Mutational analysis of a minibinder against an actinomycete metallophosphoesterase

The target is a metallophosphoesterase from Actinomycetes, possibly a single domain of the full protein. The site considered here consists mainly of β-strands and their neighbouring loops toward the C-terminal end of the chain.

Target sequence: MADFGNCADGERAVASMINSWKVDAVVTAGDNTYVAPKCEPFTNSVGNYYGQYFSTDKGPAFFPALGNHDYDNVGAGLDKYNAIFHFISTTADAKRRWYDVKISGIHVFVLDNYAPPADLALQQTWLKQALATAQKDDPAGWRVVVVHTPPYSSGVHPANPAMQPSAGWDYRGWGADVVIAGHQHIYEDVIVDGFHYITAGLGTNGAGEERPCPTTYVSGSRICVAGPGALRLAATAEAMSVAYHQPKGGASAIADVVTFHRSRP

Starting binder, 87 residues: MALTDEELEILRIIDELERELRRKGLLEKSKKPLIAKRKTSFGDEVTVIYDPKDDRFRAIVNAEFQRMGNEDSPDVLGLLDEEEEEE

Predicted starting complex, target first:
């Protein structure tokens, strides 16, 4: 999920939905914090709703990406972020800005698109090698890249062409199965050269207002869904489901599903 | 990772459709997206899409919205509709 840390009704509804799923872990695509009354960065914006995932019987199970509002609220030093998320590996980055984590059959690679240009170049080199290693070590595993700003998007905020394949980010060729992002406050699936770039924000702005789907779409945009929601990822060795759910009367409704298959005859 | 009962059903629907299309030779002949509609036991309408350009299946649940192949409407594969409406 992404763009959620405002302590508003939308965050509470999506959190109730996610908590009903009893998932193995929660992964965010950034903006875990916003400026809002009685909504302290990370402590309230995340902890009130997902604090159970900071320490589970199987270890820590909350894995954030950094968004622009996270930097706005805690500064470039990231001291509060690193104190709270001290369980994230520092092998790739000493500030835990980019990292990977394996959650059962899904291997997640978290990027920071707000890092300085030199650090973006480090991430590009790191991601290429990390994906190749993961694919070699576990070919049946599913490799999911998470970043805040989508490389392709029809949303009102600018997309990130600096992290597109044309700028050297060959996600598919490196072994990634999907890129998941936030930032846009809508759900959108953009398919470029057969590769999925999925945006899944909370579906509301920082004031809790729903963002409508746009009227103009980039090439490859398959679907747009407005309103609060979250992705549920689930996998077997043969398939991974990426499903967008929206809260509905204390339960959830599925709006879209993309499936990924391996080992088909 | 635990799938919901409806997610499991959607994946089963896709798997059944892929097997049927392969048995009939239709995946190998396809030049355009192939479209089929199904209902889950939860009452949701699922539009299953195969795109030969990326050799993948997708599902849209309660699909009021279509932007695939901007100039082409999705084709409904008549063989699936005729054979499965009564079953």
């Amino acid at each position: 999920m992404a763009d959620f840390g405002n302590c508003a009704d939308g965050e509470r509804a999506v959190a109730s939905m996610i908590n009903s799923w009893k998932v193995d872990a929660v992964v965010t695509a950034g903006d875990n914090t916003y400026v809002a009354p009685k909504c302290e960065p990370f402590t309230n914006s995340v902890g009130n709703y997902y604090g159970q995932y900071f320490s589970t019987d199987k270890g820590p199970a909350f894995f954030p990406a950094l968004g622009n509002h996270d930097y706005d609220n805690v500064g470039a030093g990231l001291d509060k972020y690193n104190a709270i998320f001290h369980f994230i590996s520092t092998t790739a980055d000493a500030k835990r800005r980019w990292y990977d984590v394996k959650i059962s059959g899904i291997h997640v690679f978290v990027l920071d698109n707000y890092a300085p240009p030199a650090d973006l170049a480090l991430q590009q080199t790191w991601l290429k090698q990390a994906l190749a290693t993961a694919q070699k070590d576990d070919p049946a595993g599913w490799r999911v890249v998470v970043v805040h700003t989508p490389p392709y998007s029809s949303g009102v905020h600018p997309a990130n062409p600096a992290m597109q394949p044309s700028a050297g980010w060959d996600y598919r060729g490196w072994g990634a199965d999907v890129v998941i992002a936030g930032h846009q406050h809508i759900y959108e699936d953009v398919i470029v050269d057969g590769f999925h770039y999925i945006t899944a924000g909370l579906g509301t702005n920082g004031a809790g207002e729903e963002r409508p789907c746009p009227t103009t779409y980039v090439s490859g945009s398959r679907i747009c869904v407005a309103g609060p929601g979250a992705l549920r990822l689930a996998a077997t060795a043969e398939a991974m489901s990426v499903a967008y759910h929206q809260p509905k009367g204390g339960a959830s409704a599925i709006a879209d599903v993309v499936t990924f298959h391996r080992s088909r005859p | 990772m635990a799938l919901t009962d409806e997610e499991l059903e959607i994946l089963r629907i896709i798997d059944e459709l892929e097997r049927e299309l392969r048995r009939k030779g239709l995946l190998e002949k396809s030049k355009k997206p192939l479209i089929a509609k199904r209902k889950t036991s939860f009452g949701d309408e699922v539009t299953v899409i195969y795109d030969p350009k990326d050799d993948r299946f997708r599902a849209i649940v309660n699909a009021e919205f279509q932007r695939m192949g901007n100039e082409d409407s999705p084709d409904v594969l008549g063989l699936l509709d005729e054979e499965e409406e009564e079953e």

All structures and changes in binding described here are computed predictions, and none has been observed experimentally. Each trial mutates the baseline, meaning the best binder so far. Residues numbered above 87 belong to the target, and lower numbers belong to the binder unless marked otherwise. The first baseline is the starting design, which cannot be placed reliably on the target.

Trial 1 changes Asp54 to Ala, Asp55 to Asn and Phe57 to Ser, and the variant scores below the baseline. It removes two negative charges and an aromatic ring around the start of the binder's third strand. Neither design has a dependable position on the target, so contacts cannot explain the difference.

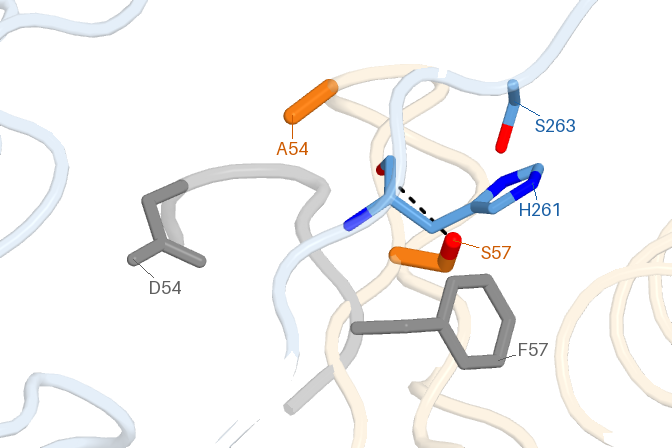
Phe57 to Ser and Asp54 to Ala, with old side chains in gray, new ones in orange, and target His261 and Ser263 in blue. Here and below, any dashes link polar atoms that lie close in one sampled model; some don't hold up in repeat predictions, and the text doesn't count them.

Trial 2 combines Asp55 to Asn, Arg56 to Thr and Phe57 to Ser, and is predicted to bind far more tightly. A defined complex emerges, with the third strand running alongside a target strand. Asn55 and Ser57 form backbone hydrogen bonds with His261 and Thr259 respectively, while Thr56 rests against Val258, Thr259 and Phe260. Threonine favours strands and plausibly fits this surface better than a long, charged arginine. It cannot take sole credit, since this variant also differs from the previous one in retaining Asp54. All three mutations enter the baseline.

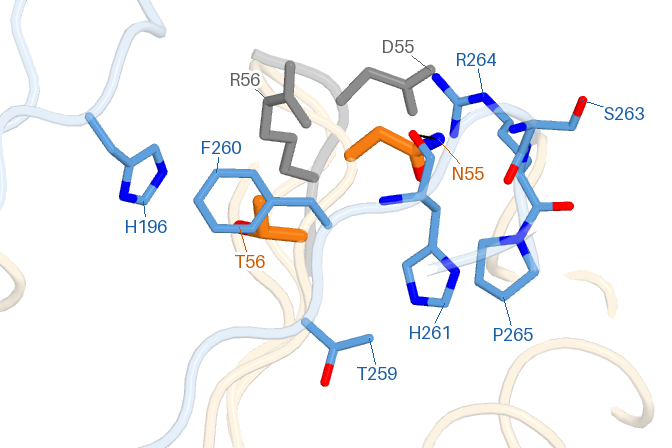
Arg56 to Thr and Asp55 to Asn, with target His196, Thr259, Phe260 and His261.

In trial 3, Glu18 to Arg and Ser57 to Lys put the design far below the baseline. Glu18, in the first helix, had hydrogen-bonded to His261 and leaned on Pro265, while Ser57 had paired with Thr259. The variant has no reliable placement, perhaps because long, positive side chains are hard to accommodate beside the paired strands.

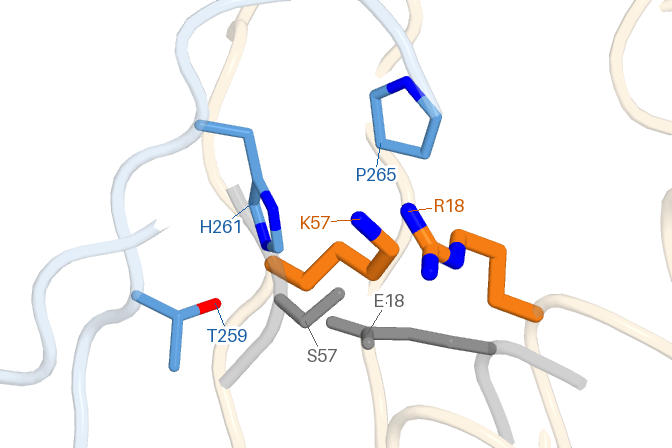
Ser57 to Lys and Glu18 to Arg, with target Thr259, His261 and Pro265.

Trial 4 introduces Ala2 to Leu, Asp51 to Glu and Leu79 to Ile, and is predicted to bind much more weakly. Ala2 had only grazed target Ser20, Asp51 had scarcely reached Arg222, and Leu79 had no lasting contact. Such marginal interactions do not explain why the complex becomes ill defined.

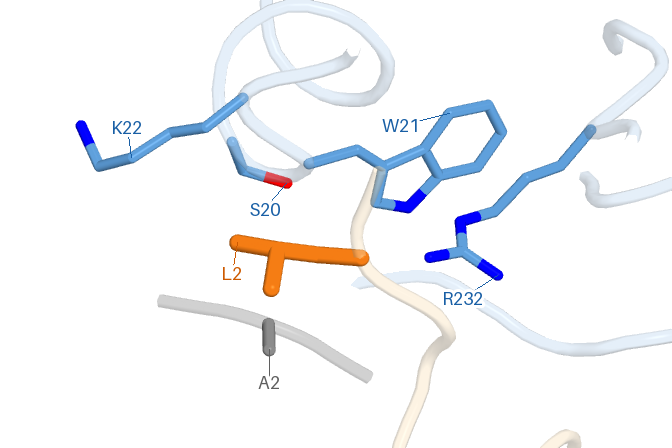
Ala2 to Leu, with the target's Ser20, Trp21, Lys22 and Arg232.

With Leu27 to Phe, Tyr50 to Ala and Asp54 to Glu, trial 5 scores far below the baseline. Leu27 and Tyr50 had both rested against Pro265, and Asp54 had contacted Gly194 and hydrogen-bonded to His196. The binder's position is now uncertain. Removing the large ring from the second strand may disturb the interface or the binder's own fold, although its effect is not isolated.

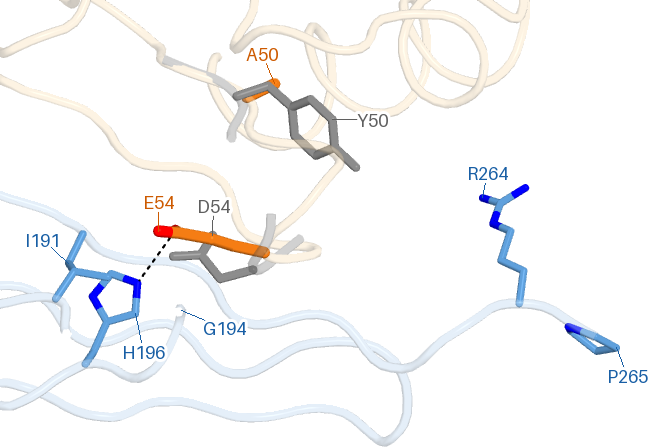
Asp54 to Glu and Tyr50 to Ala, with target Gly194, His196, Arg264 and Pro265.

Trial 6 changes Leu3 to Phe, Arg22 to Asp, Asp51 to Glu and Ala59 to Asn, and predicted binding is far weaker. Previously Leu3 lay against Arg232, Arg22 hydrogen-bonded to the Pro265 backbone, and Ala59 paired with Val257. No dependable complex remains to inspect, but aspartate cannot donate arginine's hydrogen bond, and asparagine may sit poorly within the paired strand.

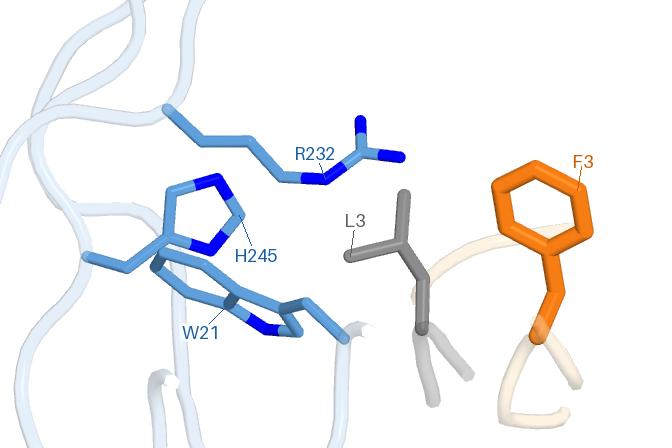
Leu3 to Phe, with target Trp21, Arg232 and His245.

Ala2 to Thr, Glu7 to Asp, Ile14 to Leu and Gln66 to Met make up trial 7, which scores far below the baseline. Thr2 meets target Trp21 and Leu14 still touches Val257, but the shorter Asp7 loses the hydrogen bond to His245. Gln66 had nestled among Tyr217, Ser221, Arg222 and Ile223 with a backbone bond to Arg222, whereas Met66 only brushes Arg222. Contacts with Pro265 also disappear. Reach at position 7 and a polar amide at position 66 may both matter.

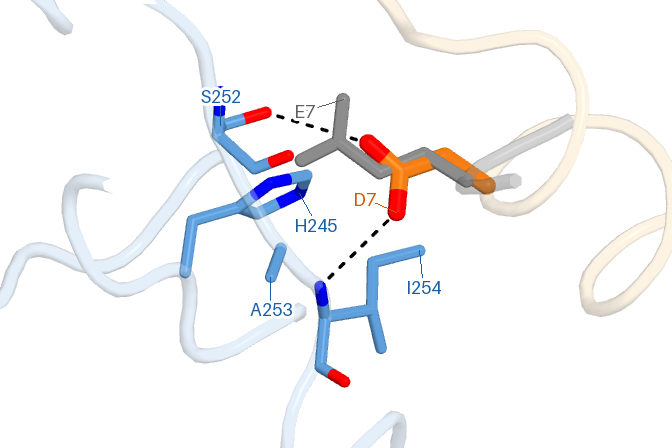
Glu7 to Asp, with target His245, Ser252, Ala253 and Ile254.

Trial 8 brings Ala2 to Leu, Ile10 to Val, Asp54 to Ala and Arg67 to Tyr, and is predicted to bind more tightly. The Leu2 backbone hydrogen-bonds to Arg232, and helix position 10 moves from Ile254 to Val257. Ala54 still touches Gly194 but gives up the hydrogen bond to His196, which Thr56 now supplies. Position 67 remains peripheral. Glu7 trades Ser252 for a salt bridge with Arg232, from which Leu3 withdraws. The gain may reflect a better seated helix, and all four mutations are carried forward.

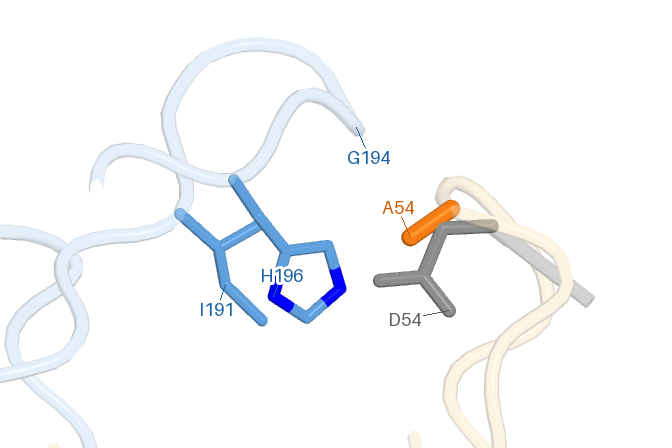
Asp54 to Ala, with target Ile191, Gly194 and His196.

In trial 9, Asn55 to Asp, Ala59 to Gly, Ile60 to Val and Gln66 to Gly yield a design that scores below the new baseline. Asp55 exchanges a hydrogen bond to His261 for a salt bridge with Arg264, while Gly59 and Val60 retain their partners, Val257 and Ile223. Gly66, however, loses glutamine's packing and its bonds to Ser221 and Arg222, and packing around Pro265 lapses. These losses, together with the flexibility of glycine, probably outweigh the added charge pairing.

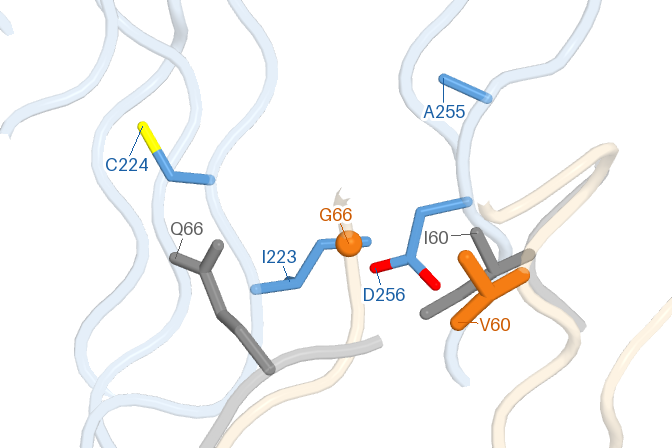
Gln66 to Gly and Ile60 to Val, with target Ile223, Cys224, Ala255 and Asp256.

Trial 10 changes Asn55 to Tyr, Ala59 to Leu, Glu64 to Met and Phe65 to Tyr, and is expected to bind far more weakly. Asn55 and Ala59 had tied the third strand to the backbone of His261 and Val257. In the following loop, Phe65 had leaned on Arg222, which Glu64 only skimmed. The variant finds no settled position, possibly because bulkier residues obstruct the strand pairing.

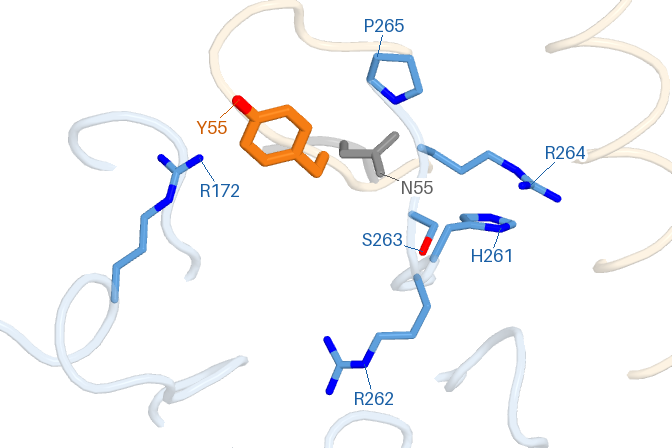
Asn55 to Tyr, with target Arg172, His261, Ser263 and Arg264.

Leu3 to Tyr and Asp51 to Glu, in trial 11, lift the design above the baseline. Tyr3 lies against Ala234, which leucine had hardly reached. Asp51 had only brushed Ile191, whereas Glu51 packs against it and forms a salt bridge with Arg222, presumably helped by its extra methylene. Leu2, Thr4 and Ile14 also gain packing, although Glu18, Leu27 and Tyr50 leave Pro265. Both mutations are kept. Glu51 also appeared in trials 4 and 6, which shows how little a combined result can say about one member.

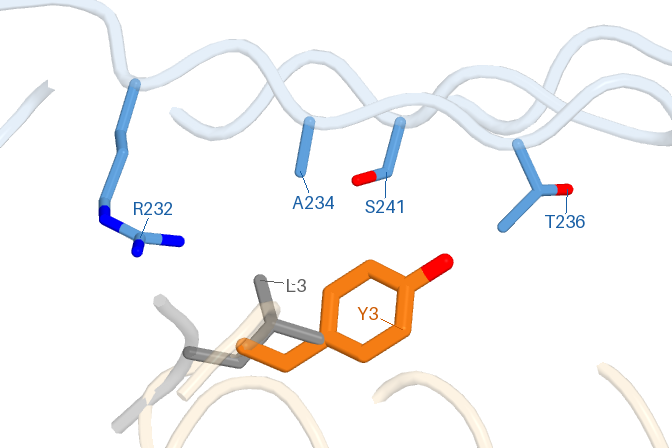
Leu3 to Tyr, with target Arg232, Ala234, Thr236 and Ser241.

Trial 12 alters the first helix with Glu7 to Asp, Val10 to Leu and Ile14 to Phe, and is predicted to bind more weakly. Asp7 keeps Ile254 but loses the salt bridge to Arg232 and the hydrogen bond to His245. Leu10 moves from Val257 to Ile254, and Phe14 holds Val257 but loses Thr259. The binder shifts, and its N-terminal loop leaves Ala234. A shorter acid combined with larger hydrophobic residues appears to unseat the helix.

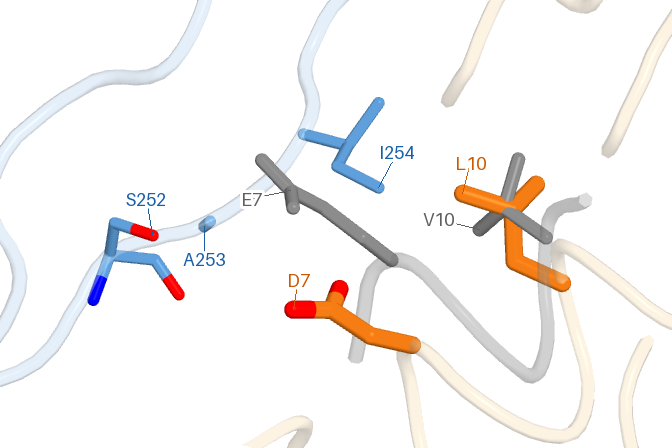
Glu7 to Asp and Val10 to Leu, with target Ser252, Ala253 and Ile254.

Trial 13, Tyr67 to Arg with Met68 to Val, scores about level with the baseline. Arg67 loses the faint contacts of tyrosine, while Val68 sits more closely on Tyr217, Val218 and Ser219 than methionine did. Elsewhere Glu28 gains a salt bridge with Arg264, and Glu71 loses its own with Arg222. The effects may cancel, and the baseline stands.

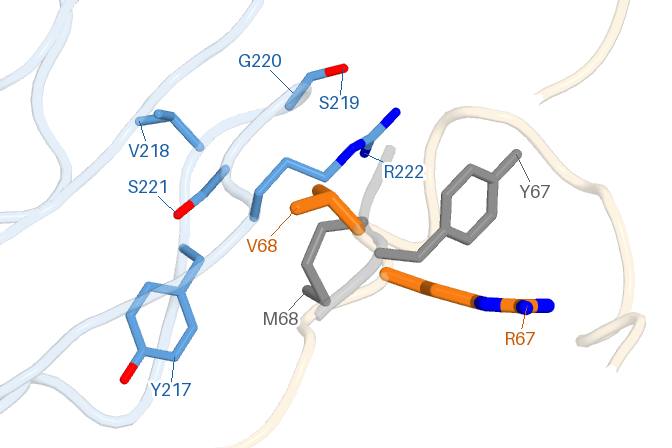
Met68 to Val and Tyr67 to Arg, with target residues Tyr217 through Arg222.

For trial 14, with Leu11 to Phe, Tyr50 to Ala and Thr56 to Asp, the prediction is much weaker binding. The variant cannot be positioned with confidence. Leu11 and Tyr50 had made only glancing contacts, but Thr56 had hydrogen-bonded to His196 and fitted against Val258, Thr259 and Phe260. A charge in that partly hydrophobic setting is probably costly, though the other mutations could also disturb the binder's fold.

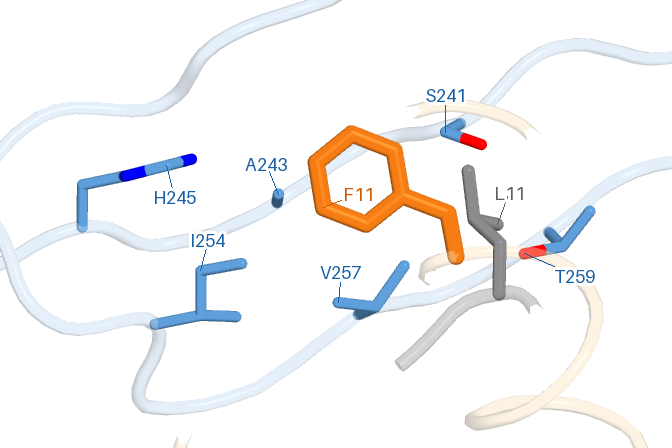
Leu11 to Phe, with target Ser241, Ala243, Val257 and Thr259.

Trial 15 introduces Lys53 to Glu, Ile60 to Asp, Ala63 to Tyr and Tyr67 to Ser, and falls far below the baseline. Lys53 had bonded to Arg172 through its backbone, Ile60 had packed against Ile223, and the other two were peripheral. No clear complex results. Placing a carboxylate opposite the hydrophobic Ile223 is a plausible cause, but it is not tested alone.

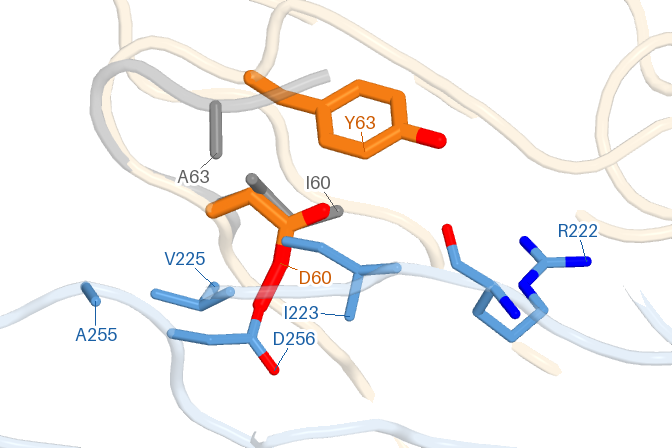
Ile60 to Asp and Ala63 to Tyr, with target Arg222, Ile223, Val225 and Asp256.

Trial 16 changes Leu2 to Met, Tyr3 to Ser, Glu18 to Leu and Glu71 to Ala, and is predicted to bind more weakly. Met2 loses Arg232 and Ala234, while Ser3 leaves Ala234 to hydrogen-bond with target Trp21 and Ser252. Removing the glutamates breaks the salt bridges from position 18 to Arg264 and from position 71 to Arg222. Renewed packing around Pro265, including that of Leu18, apparently does not compensate.

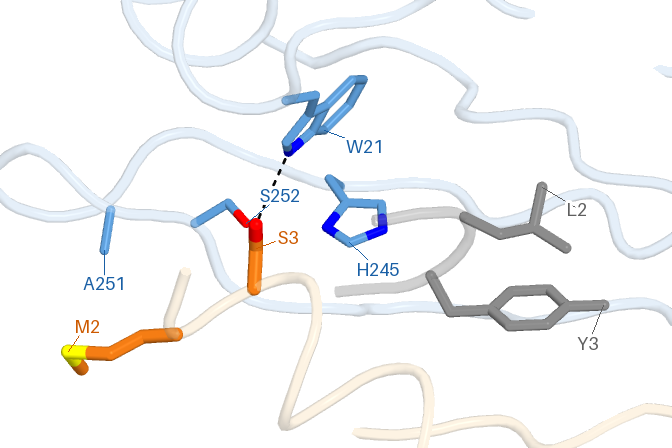
Tyr3 to Ser and Leu2 to Met, with target Trp21, His245, Ala251 and Ser252.

The best design is therefore that of trial 11, which has a confidently modelled interface and is predicted to bind far more tightly than the start. Its new residues are Leu2, Tyr3, Val10, Glu51, Ala54, Asn55, Thr56, Ser57 and Tyr67.

Final sequence: MLYTDEELEVLRIIDELERELRRKGLLEKSKKPLIAKRKTSFGDEVTVIYEPKANTSRAIVNAEFQYMGNEDSPDVLGLLDEEEEEE

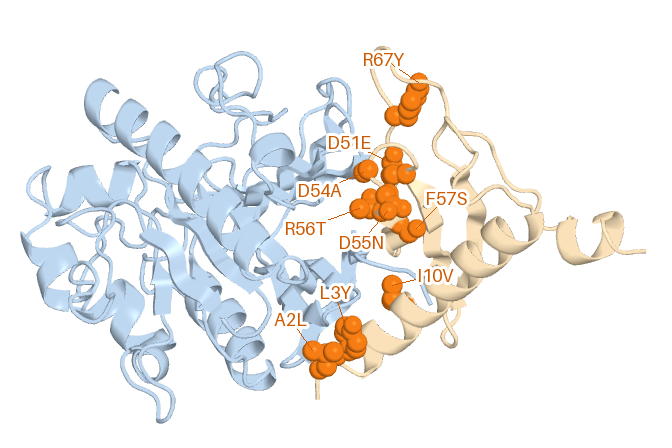
The final complex, with the target in pale blue, the binder in pale orange and side chains that differ from the start as orange spheres.

The predictions favour a binder that extends the target's sheet, with the backbones of positions 57, 59 and 61 pairing with Thr259, Val257 and Ala255. Along this strand they favour compact residues at 55, 57 and 59, threonine at 56 beside His196, and a hydrophobic residue at 60 against Ile223. Arg58 bridges to Asp189 and Asp256, although it is never varied. In the helix, the preferred arrangement has glutamate at 7 reaching Arg232 and His245, and moderate aliphatic residues at 10 and 14 on Val257, while Leu2 and Tyr3 in the preceding loop cover Ala234. Glutamates at 18, 51 and 71 complement Arg264 and Arg222, and glutamine at 66 engages Ser221 and Arg222.

The lower-scoring designs suggest avoiding bulky residues at 55, 57 and 59, acids at 56 and 60, a shortened acid at 7, and removal of Tyr50 or Gln66. Because every trial changes several residues together, each of these preferences remains an inference.